# Design review: an antibody Fv against a nuclear transport factor 2 family protein

The starting design is an antibody Fv that sits on the N-terminal stretch of a nuclear transport factor 2 family protein from Mucilaginibacter. All structures here are computer models, and the effects on binding are predicted from their interfaces rather than measured.

Target: MPLKIYSIDRIEIEKAVLSWIELLANGRYDEAYQLTLHDPYYQWSPSNIKDIINGYGLPDEQLEEKYKVTSPESAIINGNIDPNKDIDFFDYTIRKIDERHDMTIIGYVIYDLPINGEWSDLSATFKILQTDNFLMLELNEIHML

Starting design: VH: EVQLVESGGGLVQPGKSLKLSCEASGFTVEIYQMHWVRQAPGRGLESVAYINFGGDTIKYADAVKGRFTVSRDNAKNLLFLQMNILKSEDTAMYYCARISDGKFYWGQGTMVTVSS VL: DIQMTQSPSSLPASLGDRVTINCQASQDIEDDLNWYQQKPGKAPKLLIYYADKLADGVPSRFSGSGSGRDSSFTISSLESEDIGSYYCQQLESTPYTFGPGTKLEIK

Folding the sequences together gives this model.
Amino acid sequence: MPLKIYSIDRIEIEKAVLSWIELLANGRYDEAYQLTLHDPYYQWSPSNIKDIINGYGLPDEQLEEKYKVTSPESAIINGNIDPNKDIDFFDYTIRKIDERHDMTIIGYVIYDLPINGEWSDLSATFKILQTDNFLMLELNEIHML
Amino acid sequence: EVQLVESGGGLVQPGKSLKLSCEASGFTVEIYQMHWVRQAPGRGLESVAYINFGGDTIKYADAVKGRFTVSRDNAKNLLFLQMNILKSEDTAMYYCARISDGKFYWGQGTMVTVSS
Amino acid sequence: DIQMTQSPSSLPASLGDRVTINCQASQDIEDDLNWYQQKPGKAPKLLIYYADKLADGVPSRFSGSGSGRDSSFTISSLESEDIGSYYCQQLESTPYTFGPGTKLEIK
Repeated sequence: MPLKIYSIDRIEIEKAVLSWIELLANGRYDEAYQLTLHDPYYQWSPSNIKDIINGYGLPDEQLEEKYKVTSPESAIINGNIDPNKDIDFFDYTIRKIDERHDMTIIGYVIYDLPINGEWSDLSATFKILQTDNFLMLELNEIHML
Repeated sequence: EVQLVESGGGLVQPGKSLKLSCEASGFTVEIYQMHWVRQAPGRGLESVAYINFGGDTIKYADAVKGRFTVSRDNAKNLLFLQMNILKSEDTAMYYCARISDGKFYWGQGTMVTVSS
Repeated sequence: DIQMTQSPSSLPASLGDRVTINCQASQDIEDDLNWYQQKPGKAPKLLIYYADKLADGVPSRFSGSGSGRDSSFTISSLESEDIGSYYCQQLESTPYTFGPGTKLEIK
């Protein structure tokens, strides 16, 4: 079931994204899938998430397991461990109504995935949706930016 | 460290008013969903009111609608519960709570006794 | 509002017993359910969140399970310090309502 976020503090949204990442890093694709809503256009599934990551943004069910999300805590950039890579927020103060979910869009998140121990240019993008009195993340894309 | 400290309880006569305060530290009250919960002596826990993050929604239990008002002082990081027209059934320990990551973080409570 | 019930309302048990308390919601609350222990004169203490996750510092003899409308809370081996009242709370929709409580007594 999707994770509920009871605050507009960016720290709380970041915790939710990191929870999703850590599940992927442990191969727990079914649980990661259950943490978010999903844009129906992309027809997301646990296996689809795995295949897109394994294909580095181009799903390939037949590939040997070449690419995996790994823990941010040990992820390397420019030869150094940098576990605190920031989450990119866009249009966070804008409110819209998303008629597909009867929810209000209050922003977007982009997070570069740590792949095979290194920060990558393969990114997950999410909408930040408000329903009732809490926020949820909706997974949109996993793609190279 | 997240901390919540309630104050302003006491003994008051029916029909009178009392204002409770909740001092928060370790987080900003304005951007978190905040709750008031009470427990009458020997009874269970009851939700009284909440204010959503950003202050855009405030809701009250039926038993207190029209009598109680939630407010905030964002500059001082305080949450308030104004209690008017108090009744004997309002006698309870009052708790301020924050919800985060599916968990309620509670204060220690402040006791309100409404008695002639 | 979502109505919460608990059974039993009072539970006498012996040290070392396995104790189970049940909680029922008037509608589907998925796993949005917390369990609390309350000692007389004290604020409620969180034990379980998201139906089955153990809160920090809570002994492993405590556990929770369930989803949908039915949830349960278990103490695997009752200890003398477990005397108190136990409450469930749904966090599916506001107001976040509580069960009426179960008084656990050691005989």

Numbering is sequential along each chain. Antibody residues are marked VH or VL, and unmarked residues are the target's. VL covers Met1, Leu3 and Lys4. VH makes backbone hydrogen bonds along Tyr6 to Ile8, engages the acidic Asp9 and Glu12, and reaches the loop around Asn133. Each mutant is built on the best design so far, called the parent.

## 1. VH Y32F and VH F53Q

VH Tyr32, in CDR-H1, lies against Ser7 and hydrogen-bonds to Asp9 and Glu12. VH Phe53, in CDR-H2, packs between the Tyr6 to Ile8 stretch and Gln130, Asn133, Phe134 and Leu135. Consider the two changes together, which are predicted to worsen binding greatly.

The mutant has no reliable pose. Losing a hydroxyl beside two carboxylates could be responsible, as could putting an amide on a partly hydrophobic patch.

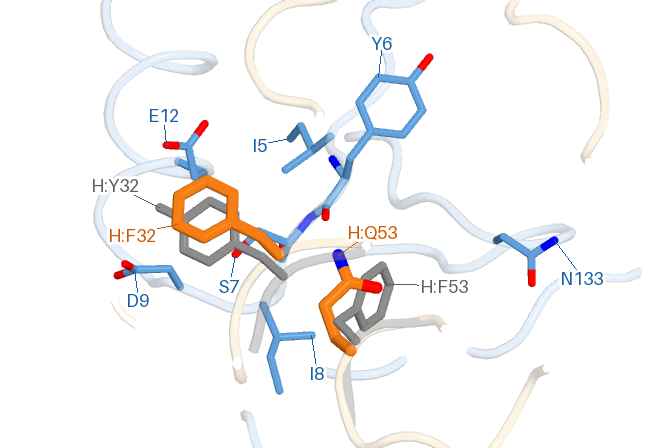
VH F53Q and VH Y32F laid onto the parent's pose near Tyr6, Ile8, Asp9 and Glu12, with old side chains gray, new ones orange and target residues blue. Here and below, any dashes link polar atoms that lie close in one sampled model; the text goes by what most predictions agree on, which may be fewer bonds.

## 2. VH Y32F and VH I99V

VH Tyr32 again loses the hydroxyl facing Asp9 and Glu12, while VH Ile99, which touches Tyr6 from CDR-H3, is shortened. Versus the parent, this mutant is predicted to bind far worse.

Its placement is also uncertain. The shared Y32F change casts suspicion on the missing hydroxyl, but neither mutant isolates it.

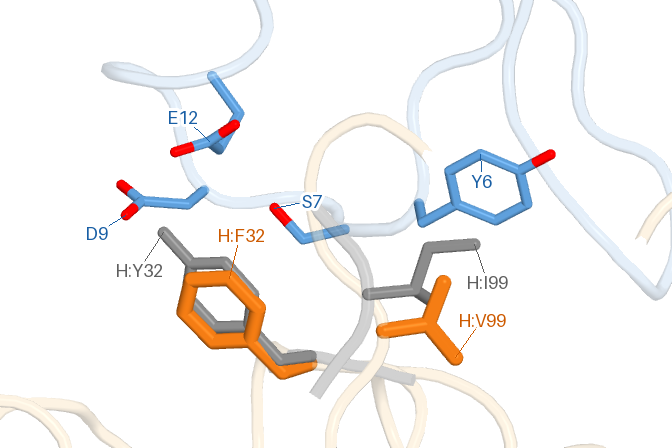
VH Y32F and VH I99V beside Tyr6, Ser7, Asp9 and Glu12.

## 3. VL D32Q

VL Asp32, in CDR-L1, touches Met1 and forms a salt bridge with Lys4. The predicted effect of glutamine on affinity is strongly detrimental.

No dependable complex emerges. Glutamine gives up the charge pairing and presumably offers too little in exchange.

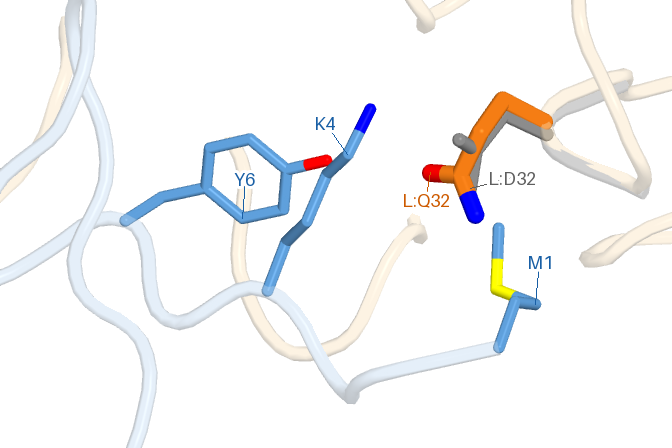
VL D32Q laid onto the parent's pose near Met1, Lys4 and Tyr6.

## 4. VH F53I and VL D31E

VH Phe53 spans the patch from Tyr6 to Leu135, and VL Asp31 rests on Met1. For the mutant carrying isoleucine and glutamate there, the modelled interface binds far worse.

The model settles on no convincing arrangement. A branched side chain may fill the patch less well than a flat ring, though the longer acid could also contribute.

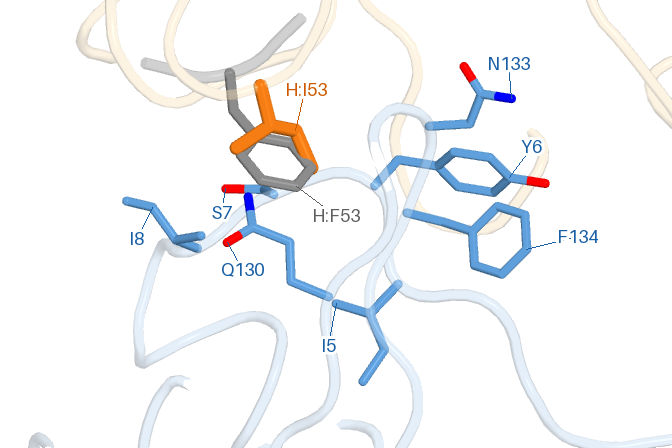
VH F53I among Tyr6, Ile8, Gln130, Asn133 and Phe134.

## 5. VL D32Y

Tyrosine replaces VL Asp32, the residue that touches Met1 and pairs with Lys4. The predicted annotation is affinity-enhancing, and this mutant becomes the parent.

VL Tyr32 packs against Met1 and Lys4 and hydrogen-bonds to the Pro2 backbone. VL Tyr96 gains contact with Tyr6, while VL Glu30 slips off Met1. The salt bridge is evidently replaceable, probably because tyrosine supplies both a broad surface and a hydrogen bond, while VL Glu92 remains to pair with Lys4.

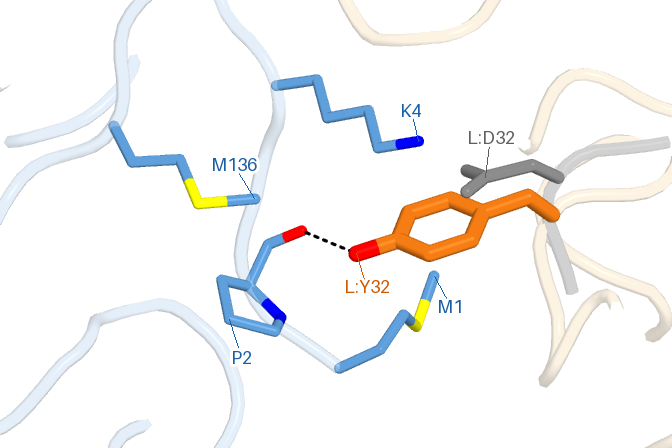
VL D32Y with Met1, Pro2, Lys4 and Met136.

## 6. VH D101W and VL Y96M

VH Asp101, in CDR-H3, only grazes Glu12, and VL Tyr96, in CDR-L3, sits against Tyr6. My read on the predictions for this pair is a gain in affinity, and both changes carry forward.

VH Trp101 spreads over Leu3, Lys15, Ala16 and Ser19 and hydrogen-bonds to Glu12, while VL Met96 keeps the Tyr6 contact. The bonds from VH Ile31 to Ser7 and from VH Tyr32 to Glu12 disappear. Covering the target's helix and removing an acid near Glu12 plausibly outweigh those losses, although the methionine's share is unknown.

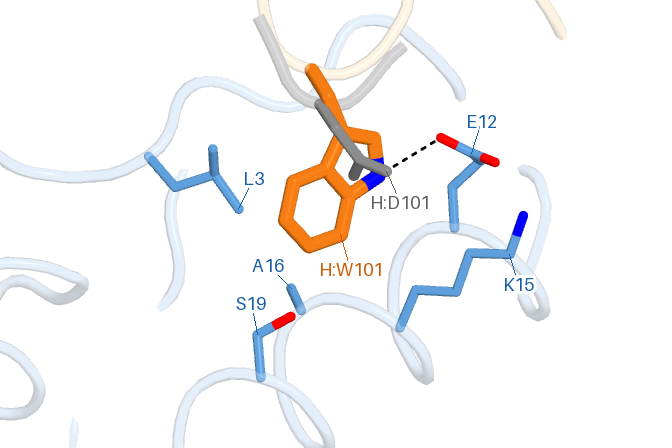
VH D101W with Leu3, Glu12, Lys15, Ala16 and Ser19.

## 7. VH Q33R and VH W101Y

VH Gln33 packs on Tyr6, pairs with it backbone to backbone, and hydrogen-bonds to the Asn133 backbone. VH Trp101 covers Leu3 and the helix. Consider arginine and tyrosine in their places, which are expected to weaken binding sharply, so the parent stays.

No trustworthy pose results. Arginine may crowd the space beside Tyr6, or the smaller ring may cover too little of the helix.

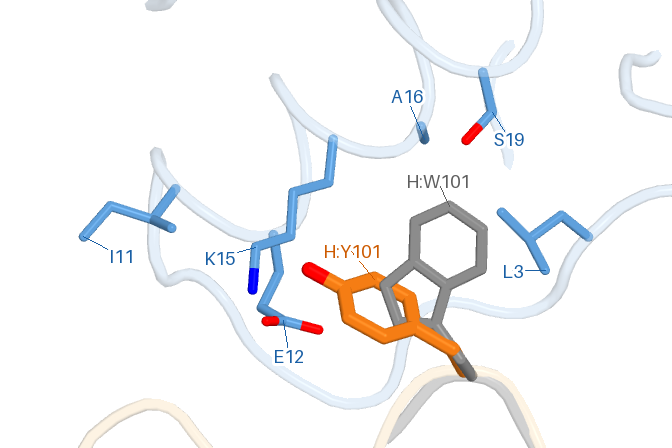
VH W101Y laid onto the parent's pose near Leu3, Glu12, Lys15, Ala16 and Ser19.

## 8. VH I99L and VL Y50S

VH Ile99 touches Tyr6, and VL Tyr50, in CDR-L2, lies across Met1 and Leu3. Versus the parent, the double mutant is predicted to bind worse.

VH Leu99 still meets Tyr6, but VL Ser50 makes no lasting contact. Uncovering the hydrophobic start of the target is the likelier cost, though the changes are not separated.

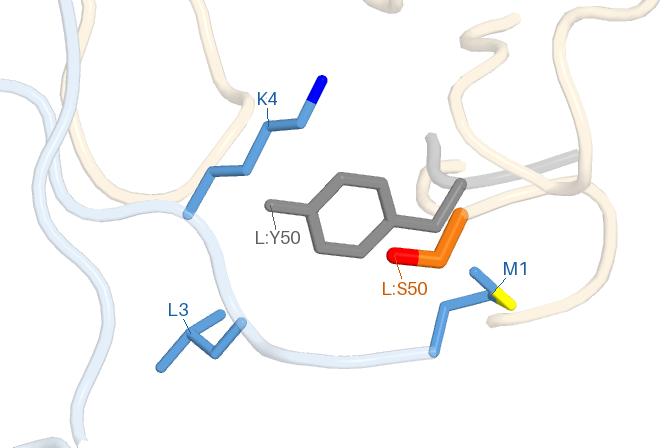
VL Y50S near Met1, Leu3 and Lys4.

## 9. VH I31L and VH R98N

VH Ile31 packs against Ile8 and Asp9 and shares a backbone hydrogen bond with Ile8. VH Arg98 has no stable contact with the target. The predicted effect on affinity is beneficial, and this mutant becomes the parent.

VH Leu31 keeps those contacts and restores the backbone bond to Ser7. VH Tyr32 regains its bond to Glu12, and VH Trp101 reaches Leu35. VH Asn98 stays off the target, so the loops may simply settle better, through either change.

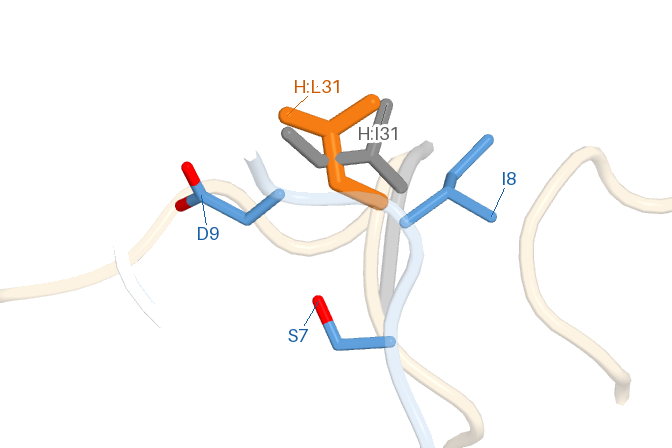
VH I31L beside Ser7, Ile8 and Asp9.

## 10. VH Y32R

VH Tyr32 packs on Ser7, Asp9 and Glu12 and hydrogen-bonds to both acids. For the arginine mutant, the interface is predicted to bind worse.

VH Arg32 forms salt bridges with both, but stops packing on Asp9, and VH Leu31 loses its Ser7 bond. The fit of the tyrosine appears to matter more here than complementary charge.

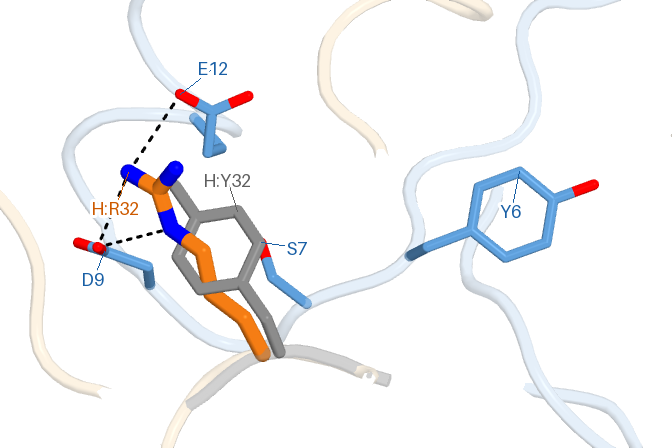
VH Y32R with Tyr6, Ser7, Asp9 and Glu12.

## 11. VH Y32H and VL Y50L

These changes replace the VH tyrosine bonded to Asp9 and Glu12 and the VL tyrosine covering Met1 and Leu3. The predicted annotation is affinity-reducing.

VH His32 hydrogen-bonds to Ser7 and Asp9 but not Glu12, and VL Leu50 loses steady contact with the target. Both side chains may be too short for their tasks.

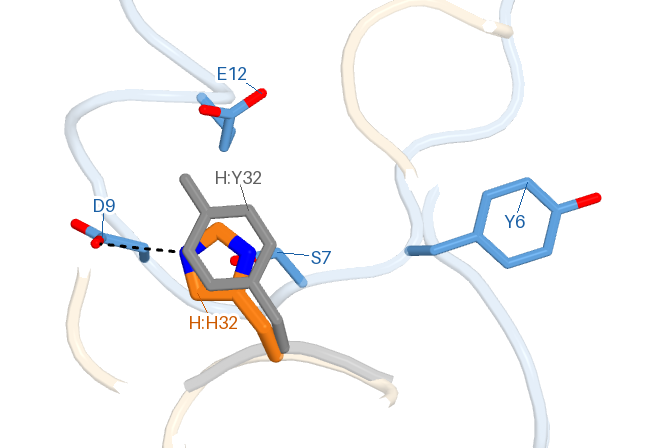
VH Y32H with Tyr6, Ser7, Asp9 and Glu12.

## 12. VL E30Y and VL Y50R

VL Glu30 only brushes Met1, while VL Tyr50 packs on Met1 and Leu3. My read on the predictions is probably no real difference in affinity, so the parent stays.

VL Tyr30 now packs on Met1, and VL Arg50 hydrogen-bonds to the Met1 backbone. These contacts may offset the lost tyrosine packing.

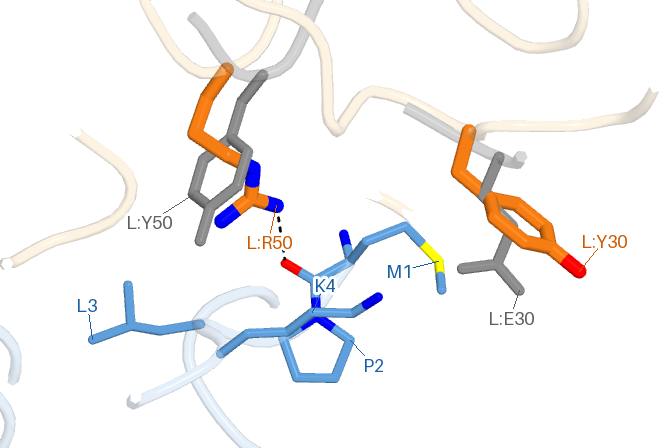
VL Y50R and VL E30Y around Met1, Pro2, Leu3 and Lys4.

## 13. VH S100N

VH Ser100, in CDR-H3, hydrogen-bonds to Glu12. Consider asparagine here, which is predicted to worsen binding.

VH Asn100 bonds to Glu12 too, so the contacts do not explain the loss.

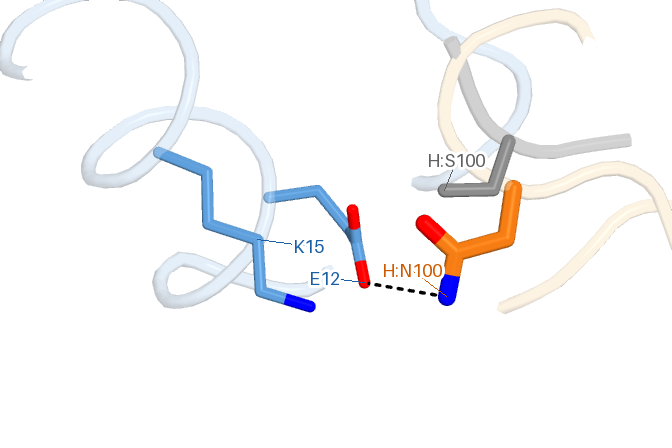
VH S100N near Glu12 and Lys15.

## 14. VH Y32H and VL Y32W

VH Tyr32 bonds to Asp9 and Glu12, while VL Tyr32 packs on Met1 and Lys4 and bonds to the Pro2 backbone. Versus the parent, this mutant is expected to bind far worse.

VH His32 keeps the packing but bonds only to Ser7. VL Trp32 adds contact with Leu3 but loses the Pro2 bond. Packing alone seems a poor substitute for these hydrogen bonds, though neither change can be singled out.

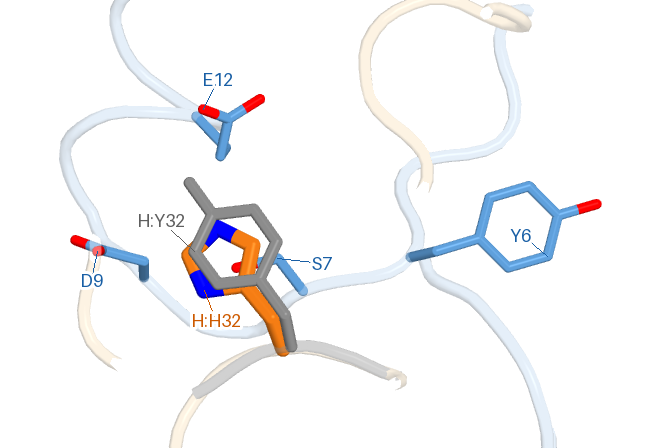
VH Y32H beside Tyr6, Ser7, Asp9 and Glu12.

## 15. VH F53L and VL Y50H

VH Phe53 fills the patch between Ile8, Gln130 and Leu135, and VL Tyr50 covers Met1 and Leu3. The predicted effect on affinity is strongly detrimental.

VH Leu53 retains most of the packing and gains a backbone bond to Asp132, but misses Gln130. VL His50 hardly reaches Met1. VH Tyr32 also loses its bond to Asp9, and VH Tyr50 its bond to Asn133. Smaller side chains at both sites may loosen the whole interface.

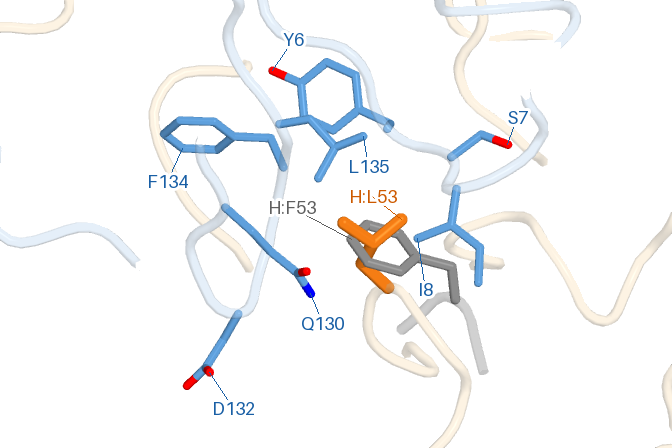
VH F53L among Tyr6, Ile8, Gln130, Asp132, Phe134 and Leu135.

## 16. VL Y32D

This change returns VL Tyr32, which contacts Met1, Pro2 and Lys4, to the original aspartate. For this mutant, the modelled interface binds worse.

The Lys4 salt bridge returns, but the Pro2 bond goes. VL positions 31, 32 and 50 all let go of Met1, and VH Trp101 leaves Leu35. The tyrosine seems to hold the target's N-terminus in place for its neighbors.

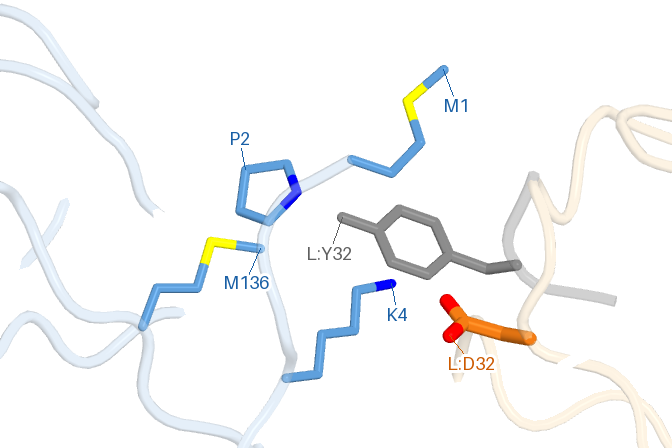
VL Y32D with Met1, Pro2, Lys4 and Met136.

## The best design and what the target wants

Mutant 9 is the best overall, carrying VH I31L, R98N and D101W with VL D32Y and Y96M. Its interface is modelled with confidence, and it is predicted to bind far better than the starting design.

Final design: VH: EVQLVESGGGLVQPGKSLKLSCEASGFTVELYQMHWVRQAPGRGLESVAYINFGGDTIKYADAVKGRFTVSRDNAKNLLFLQMNILKSEDTAMYYCANISWGKFYWGQGTMVTVSS VL: DIQMTQSPSSLPASLGDRVTINCQASQDIEDYLNWYQQKPGKAPKLLIYYADKLADGVPSRFSGSGSGRDSSFTISSLESEDIGSYYCQQLESTPMTFGPGTKLEIK

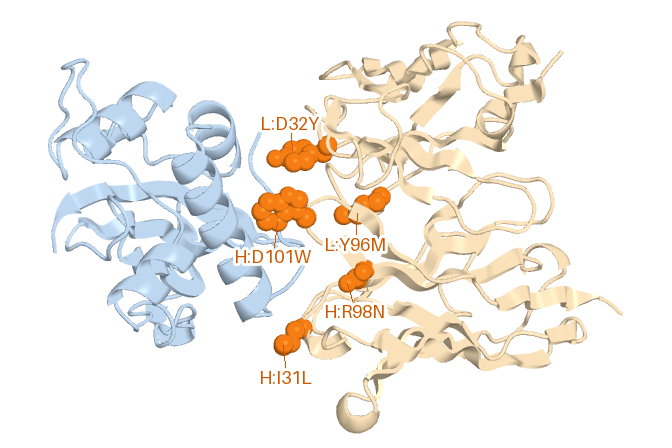
The whole final complex, with the target pale blue, the binder pale orange and side chains that differ from the start as orange spheres.

The predictions favor large aromatic side chains around a run of backbone hydrogen bonds along Lys4 to Ile8. The clearest preferences are for tyrosine at VL 32, covering Met1 and Lys4 while bonding to Pro2, and tyrosine at VH 32, bonding to Asp9 and Glu12. Serine at VH 100 is also preferred over asparagine.

Paired changes give less certain support to tryptophan at VH 101 against the helix, phenylalanine at VH 53 between Ile8 and Leu135, and tyrosine at VL 50 over Met1 and Leu3. Arginine at VL 50 is tolerated alongside VL Tyr30. The favored design also has VH Leu31 against Ile8, with VH Gln33, VH Ile99 and VL Met96 around Tyr6.

The predictions argue against shrinking these aromatic residues, giving up the hydroxyl at either position 32, or trading either of those tyrosines for a salt bridge.